# An antibody Fv against a sigma-70 family RNA polymerase sigma factor from Actinoplanes italicus

Target sequence: MPDVRVDSVDGPVTQRAAMLSALSALTSRQRAVIVLRFFCDLSVEQAAVELNCTAGTVKSQTSKALQAMRTAMTGEEAEVHRG

Starting Fv, numbered sequentially along each chain: VH: QVQLQESGAELVRPGASVKLSCKASGYTSTDYFFNWVKQRPGQGLEWIGNITLSTGKTNYNQKFKDKATLTVDKSSNTAYIQLSSPTSEDSAVYYCTRPSEDIEYWGQGTTLTVSA VL: DIQLTQSPALMSASPGEKVTMTCSASSSDVDIYWYQQKPRSSPKPWIYLASNLASGVPARFSGSGSGTSYSLTISSMEAEDAATYYCQQNFLRGTTFGGGTKLELK

In silico complex, binder last:
């Protein structure tokens, strides 16, 4: 990405580190869903075929994974602010 | 109306190759894989493996890797399971399943009897 | 490599009794499905994603649980509920079934 103005203490490097840490908090099963859905841009149905499960399971695991990532990223940001 | 029609009951001698089929109909083509499940008389359900219709890619339960071979015919929406060198332990009902949306649909099952 | 353990293996209930059976998973990252099977019939989808009743399932059935512990409950036993119930997970290129709970009418 082109250079952007950094307006906060949490620069791009800190956010990337938090996201990478959040990804490592996922189980390998949850990470597979996130990778297929958002890094490979597969639909729910395409991911279900790739993972050999129902579309409902893909939706459920995606929701659980995103919540776990959100919690881990919030925890990382709180830790940085205290530190 | 989603349906999985499995082939009829089979009686075979030990060692005689056998191939069972499962034809899917009524799907909107959003689901691309079949599972095969074994159930011996009075026993629970055992997953054998699955096969993706569009690619033919398979995943097998390690227990069945040397017993079962899964194939598909994409043009007829039909999945097959071939059992090598059947023994009396292979006598069972064989189910095919295919997921759709939130649940898996099940075929009626094919009874295989391997006689002495 | 998920293992599912169902308890009890066998149980009986009289009409009107509350029935509860359990499914324990070896990992907390599962989505649990339940099936009902009667003799000489294929398993029927019964509960999906732990708590949602499949189409046509009577309201006296419910599913609950999270993490590694799940249950199927019948609020008031009826004769037609006598069957074997299996739990299942089908995530990440494989399927695992529990050993089943056989529910008999007493």
């Amino acid at each position: 990405m082109p250079d952007v103005r950094v307006d906060s203490v949490d620069g791009p490097v800190t956010q990337r580190a938090a996201m990478l840490s959040a990804l490592s908090a996922l189980t390998s099963r949850q990470r597979a869903v996130i990778v297929l859905r958002f890094f490979c841009d597969l639909s729910v149905e395409q991911a279900a075929v790739e993972l050999n499960c129902t579309a409902g399971t893909v939706k459920s695991q995606t929701s659980k994974a995103l919540q776990a990532m959100r919690t881990a990223m919030t925890g990382e940001e709180a830790e940085v602010h205290r530190g | 109306q989603v349906q999985l029609q499995e082939s009829g009951a089979e009686l075979v001698r030990p060692g005689a190759s056998v191939k069972l089929s499962c034809k899917a109909s009524g799907y909107t083509s959003t689901d691309y894989f079949f599972n095969w499940v074994k159930q011996r008389p009075g026993q629970g359900l055992e997953w054998i493996g699955n096969i993706t219709l569009s690619t033919g890619k398979t995943n097998y339960n390690q227990k069945f890797k040397d017993k079962a071979t899964l194939t598909v015919d994409k043009s007829s929406n039909t999945a097959y399971i071939q059992l090598s060198s059947p023994t009396s332990e292979d006598s069972a009902v064989y189910y095919c399943t295919r997921p759709s949306e939130d649940i898996e649909y099940w075929g009626q099952g094919t009874t295989l009897t391997v006689s002495a | 490599d998920i293992q599912l353990t169902q308890s009890p293996a066998l149980m009986s209930a009289s009409p009107g009794e509350k029935v509860t059976m359990t499914c324990s998973a070896s990992s907390s990252d599962v989505d649990i499905y339940w099936y009902q099977q009667k003799p000489r019939s294929s398993p029927k989808p019964w509960i999906y994603l732990a708590s949602n009743l499949a189409s046509g399932v009577p309201a006296r059935f419910s599913g609950s649980g999270s993490g590694t512990s799940y249950s199927l409950t019948i609020s008031s036993m009826e004769a037609e509920d006598a069957a074997t119930y299996y739990c299942q997970q089908n995530f990440l290129r494989g399927t695992t079934f529990g050993g089943g709970t056989k529910l008999e009418l007493k």

All structures and binding effects described here are model predictions, and none is an experimental finding.

## The heavy-chain loops and CDR-L3

VH I103V was predicted to be neutral, so the starting design stayed. Both isoleucine and valine only grazed target T54 from CDR-H3, which probably left little to lose by trimming a methyl group.

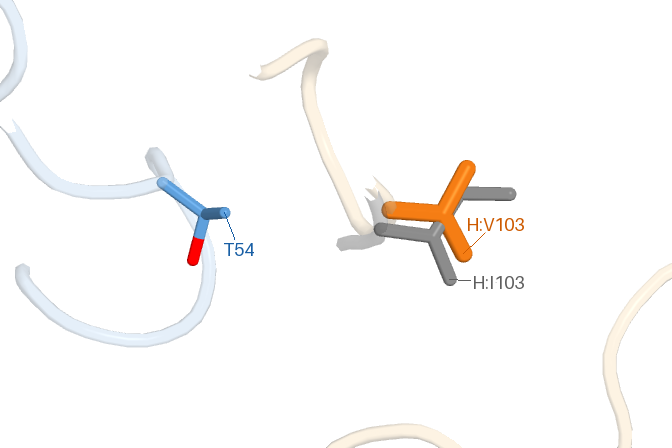
VH I103V near target T54, with the old side chain in gray, the new one in orange and target residues in blue. Here and below, any dashes link polar atoms that lie close in one sampled model; the text counts only contacts that most of the models share.

VH P99R/VL F91V scored far below the start and was dropped. P99 had rested against target T54, while F91 in CDR-L3 had spread across target R29, V33, L51, C53, T57 and Q61. The variant had no reliable binding pose. Valine could hardly cover that broad patch, but the bulky, charged arginine may have been just as disruptive.

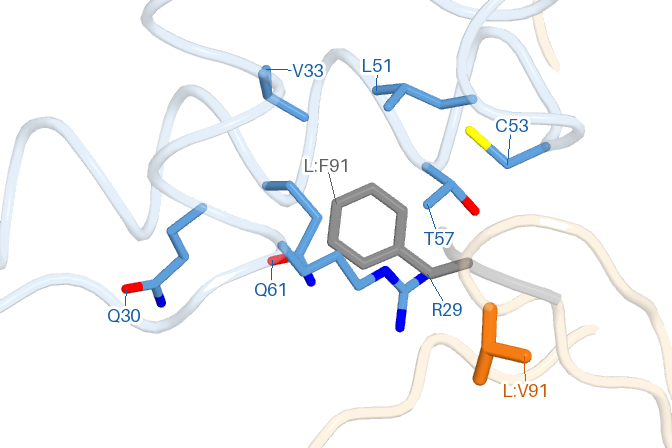
VL F91V with target R29, V33, L51, C53, T57 and Q61.

VH F33Y/E101G was predicted to be beneficial and became the best design so far. In CDR-H1, tyrosine kept the ring's packing on target N52 and C53, gave up V49, and added a hydrogen bond to the C53 backbone. Residue 101 had bonded to target A55 and G56 through its main chain, and glycine retained the A55 bond.

Next door, VH D102 gained a hydrogen bond to the target G56 backbone, although VL D29 lost its salt bridge to target R29. The added hydroxyl and a more flexible CDR-H3 were both plausible contributors.

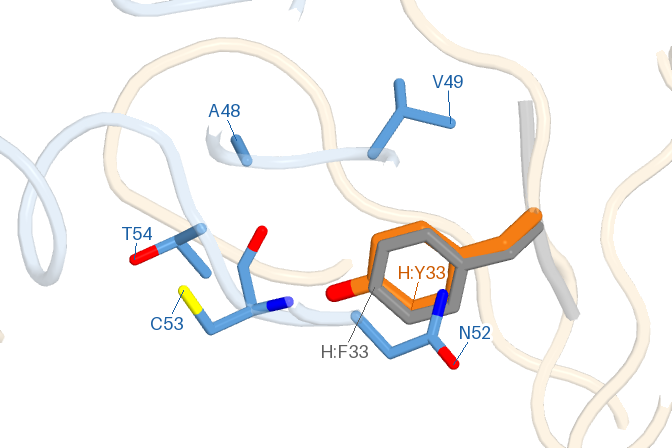
VH F33Y with target V49, N52, C53 and T54.

Adding VH N50T/VL L92S gave what was expected to be a stronger binder, and both substitutions were carried forward. Threonine in CDR-H2 still packed against target N52, though without asparagine's hydrogen bond. Serine kept leucine's contact with target L51 and added a hydrogen bond between the two backbones.

VL F91 also picked up packing on target A32, V33 and L51. A smaller neighbor may have let the ring settle in, but the effects of the two substitutions could not be separated.

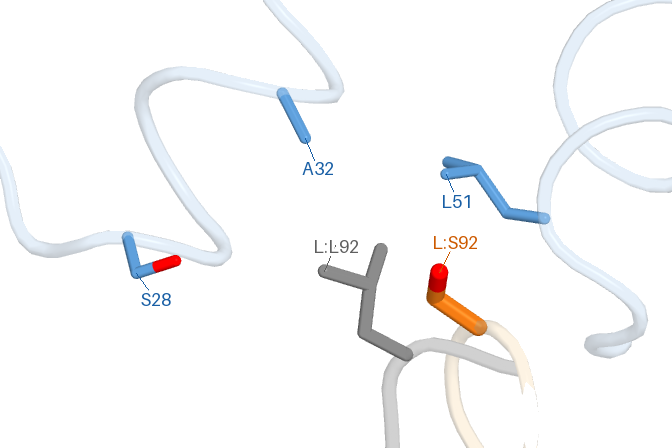
VL L92S with target S28, A32 and L51.

## Polar contacts from CDR-H1 and CDR-L1

VH Y33D/VL D31I was predicted to be strongly deleterious and was discarded. VH Y33 had supplied ring packing and the bond to target C53. VL D31 had hydrogen-bonded to target S60 and Q61 and formed a salt bridge with K64. No dependable pose remained, perhaps because aspartate was too short to replace the ring and isoleucine could make none of the polar side-chain contacts.

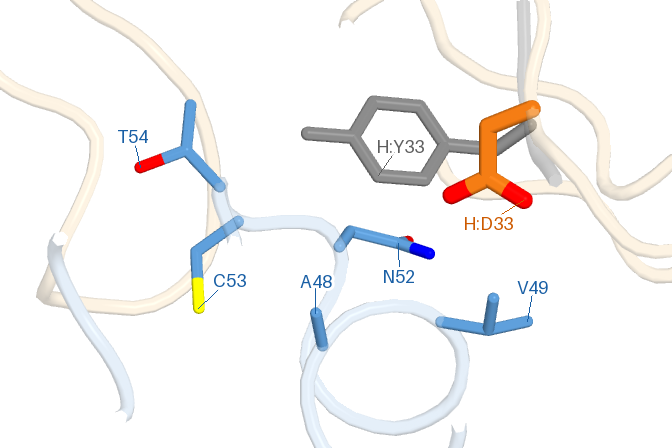
VH Y33D laid onto the earlier design's pose, with target V49, N52 and C53.

VL D29R/Y33G scored far below the best design so far, which was kept. VL D29 had hydrogen-bonded to target T27 and R29, and VL Y33 to target T54 and T57. The variant could not be placed on the target with confidence. Putting a positive charge beside target R29 and deleting a hydrogen-bonding ring were each likely to be costly.

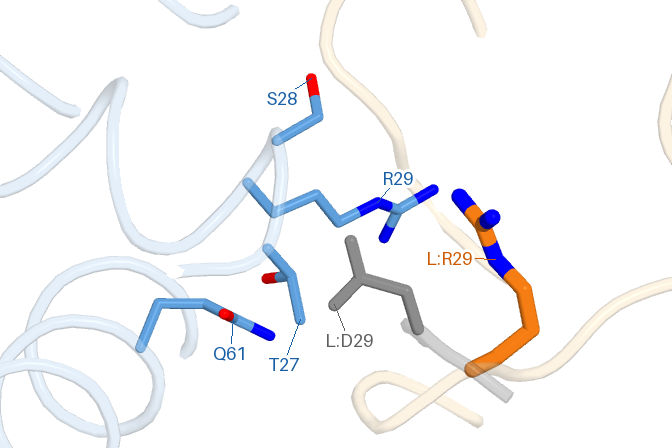
VL D29R laid onto the earlier design's pose, with target T27, S28 and R29.

## Loops facing target residues 49 to 57

VH G101I/I103P was expected to be a much weaker binder and was not kept. G101 had made a main-chain hydrogen bond to target A55, while I103 had only brushed T54. No convincing pose emerged. A beta-branched residue and a proline both restrict the backbone, so either might have pulled CDR-H3 out of shape.

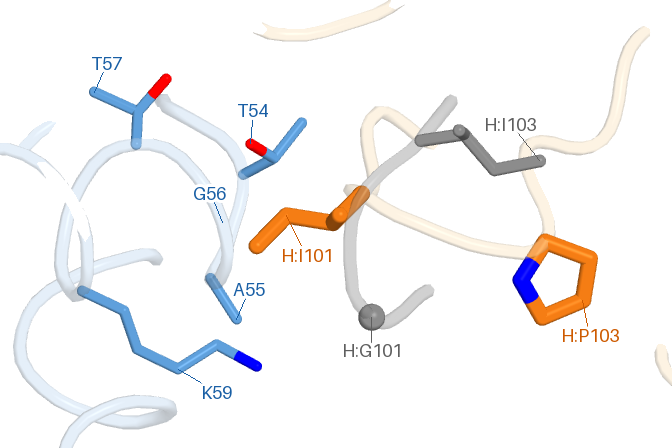
VH G101I/I103P laid onto the earlier design's pose, with target T54, A55 and G56.

VH T52V/VL F91L was rejected with a large predicted loss. Valine turned a marginal contact with target V49 into real packing. Leucine, however, reached only target R29 and Q61, where phenylalanine had covered R29, A32, V33, L51, C53 and T57. The salt bridge between VH D102 and target K59 also disappeared. Losing the ring looked the likelier cause, though neither substitution was tested alone.

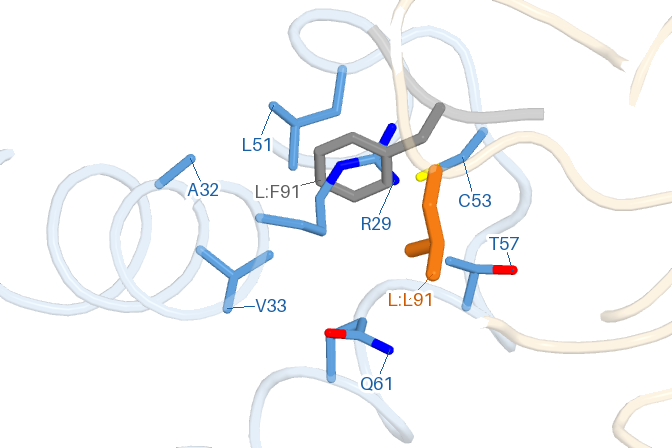
VL F91L with target R29, A32, V33, L51, C53 and T57.

With VH T52F/G101L, predicted binding fell far below that of the best design so far, and the pair was set aside. VH T52 had sat at the fringe of target V49 and N52, and G101 had bonded to the A55 backbone. The variant lacked a credible pose. Crowding was possible at either site, although position 101 had accommodated glutamate at the start, so size alone was an incomplete explanation there.

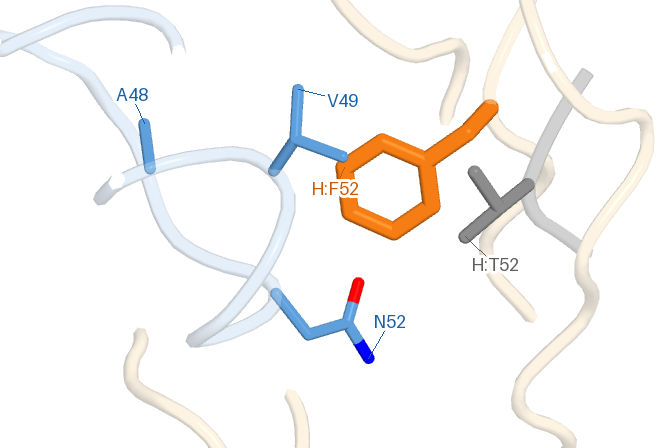
VH T52F with target A48, V49 and N52.

VL N90M scored above the best design so far and replaced it. Asparagine had packed only on target C53, whereas methionine reached both C53 and T54. Its longer, flexible, nonpolar side chain probably fitted this stretch of target loop more closely. The predicted gain came despite the loss of a hydrogen bond from VH N59 to target N52.

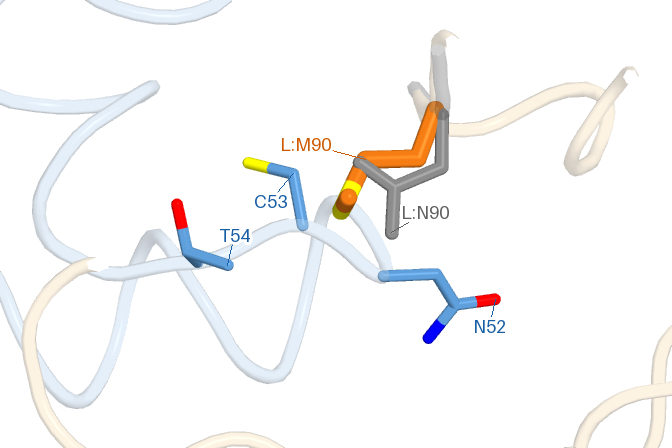
VL N90M with target N52, C53 and T54.

## The light chain near target R29

VL V30L was predicted to be neutral and was not adopted. Valine had made only glancing contact with target R29 and K64. Leucine packed on R29, and its backbone hydrogen-bonded to K64, but neighboring VL D29 stopped packing on target T27 and R29. The gains and losses seemed to cancel.

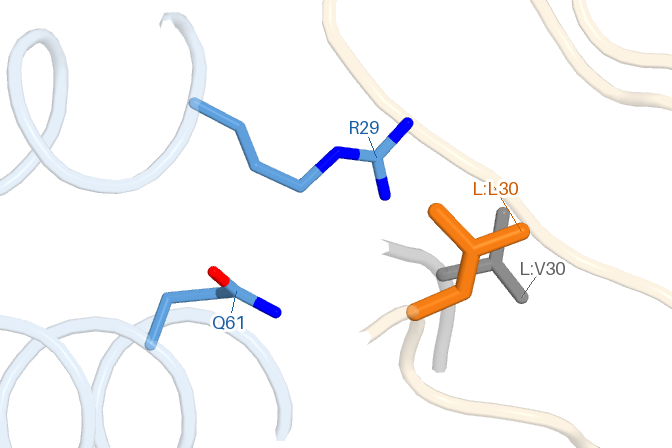
VL V30L with target R29 and Q61.

VL V30L/N52K also scored about level with the best design so far, which stayed in place. Leucine made the same trade as before, and VL position 52 in CDR-L2 had no lasting target contact as either asparagine or lysine. Target R29 gained hydrogen bonds from VL S27 and S28 while losing one from VL Q89, apparently a reshuffle without net benefit.

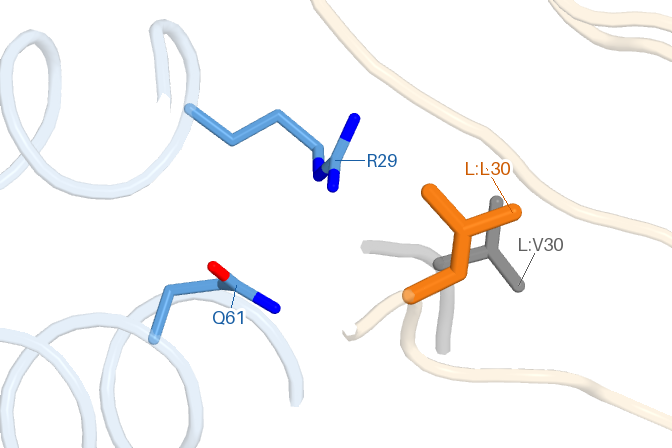
VL V30L, from the V30L/N52K variant, with target R29 and Q61.

## The rim of CDR-H3 and the surface from target N52 to K64

VH I103Q/E104T was predicted to be deleterious and was left behind. Both positions barely reached target T54 before or after, and VH Y33 even gained contacts with target V49 and N52. The contacts did not explain the decline.

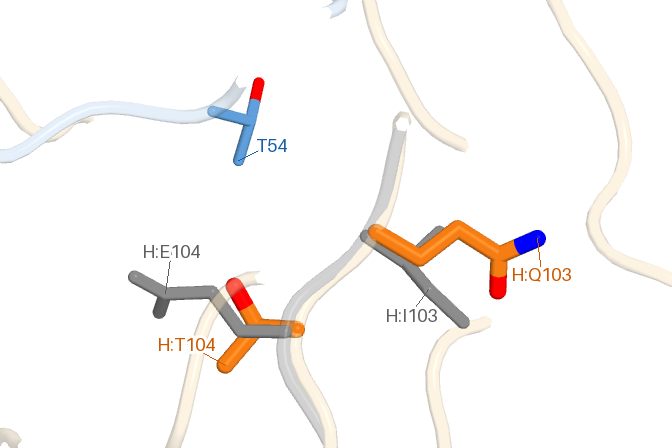
VH I103Q/E104T near target T54.

VL D31G was expected to be a far weaker binder and was discarded. Glycine removed the side chain that had packed on target T57, hydrogen-bonded to S60 and Q61, and paired with K64, and no reliable pose was left. This single substitution, consistent with the earlier variant containing VL D31I, suggested that the carboxylate anchored CDR-L1 to the target helix.

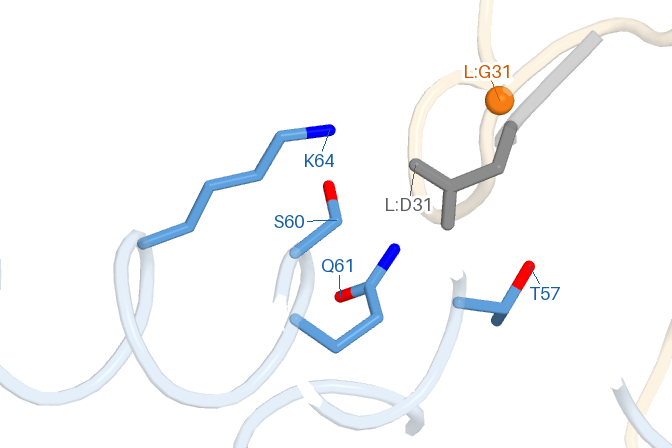
VL D31G laid onto the earlier design's pose, with target T57, S60, Q61 and K64.

VH T50G scored far below the best design so far and was not retained. Threonine had packed on target N52, while glycine made no stable contact. VH Y33 also lost its packing and hydrogen bond at target C53. Since asparagine and threonine had both served at position 50, a modest side chain there probably helped support the tyrosine as well as touching the target.

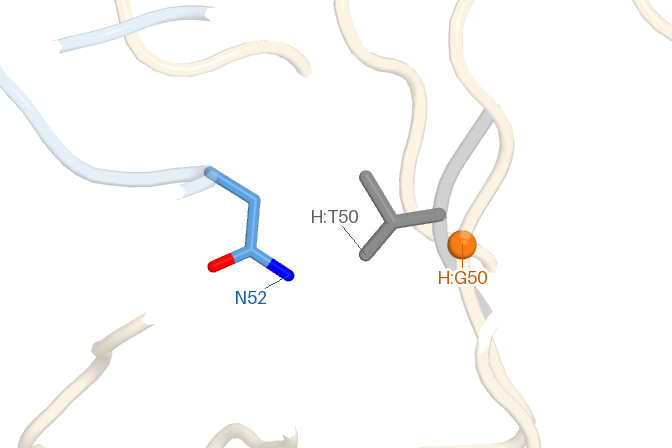
VH T50G with target N52.

For VH E104I the predicted effect was deleterious, so glutamate stayed. Isoleucine packed on target T54, which glutamate had only skimmed, but VL M90 lost its own contact with T54. The new contact may have displaced a more useful one. That would not explain the earlier decline with VH I103Q/E104T, so glutamate may also have had an indirect role.

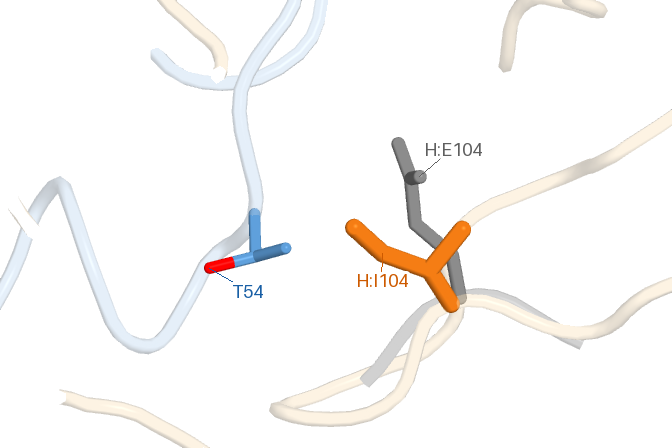
VH E104I with target T54.

## What this target wants from a binder

The best design overall carried VH F33Y/N50T/E101G and VL N90M/L92S. It scored far above the start and had a confidently predicted interface.

Final sequence: VH: QVQLQESGAELVRPGASVKLSCKASGYTSTDYYFNWVKQRPGQGLEWIGTITLSTGKTNYNQKFKDKATLTVDKSSNTAYIQLSSPTSEDSAVYYCTRPSGDIEYWGQGTTLTVSA VL: DIQLTQSPALMSASPGEKVTMTCSASSSDVDIYWYQQKPRSSPKPWIYLASNLASGVPARFSGSGSGTSYSLTISSMEAEDAATYYCQQMFSRGTTFGGGTKLELK

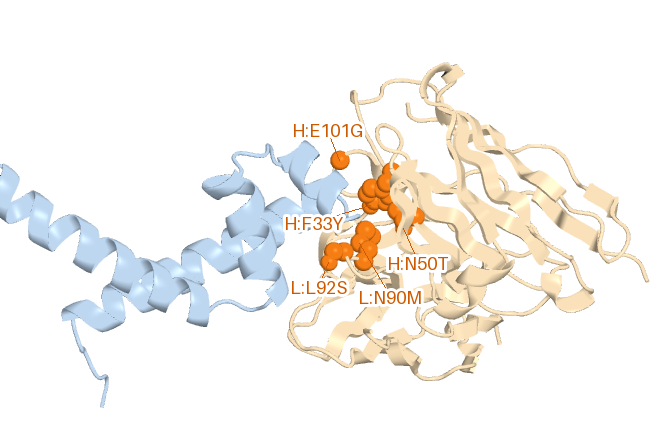
The final complex, with the target in pale blue, the binder in pale orange and side chains that differ from the start as orange spheres.

The predictions favored a nonpolar center in CDR-L3, with an aromatic ring at VL 91 spanning target R29, A32, V33, L51, C53 and T57, and methionine at VL 90 against C53 and T54. Beside them, a small serine at VL 92 bonded to the backbone of target L51.

Around that center, the model favored tyrosines at VH 33 and VL 33, combining packing with hydrogen bonds to target C53 and to T54 and T57, respectively. Threonine at VH 50 and proline at VH 99 packed on target N52 and T54, and glycine at VH 101 offered its backbone to A55 and G56. Aspartates at VL 31 and VH 102 met target K64 and K59, while VL D29 and Q89 engaged target R29.

The clearest things to avoid, on these predictions, were glycine at VL 31 or VH 50 and isoleucine at VH 104. Paired substitutions also argued, less directly, against shrinking the aromatic residues, placing a positive charge at VL 29, or putting branched hydrophobic side chains at VH 101.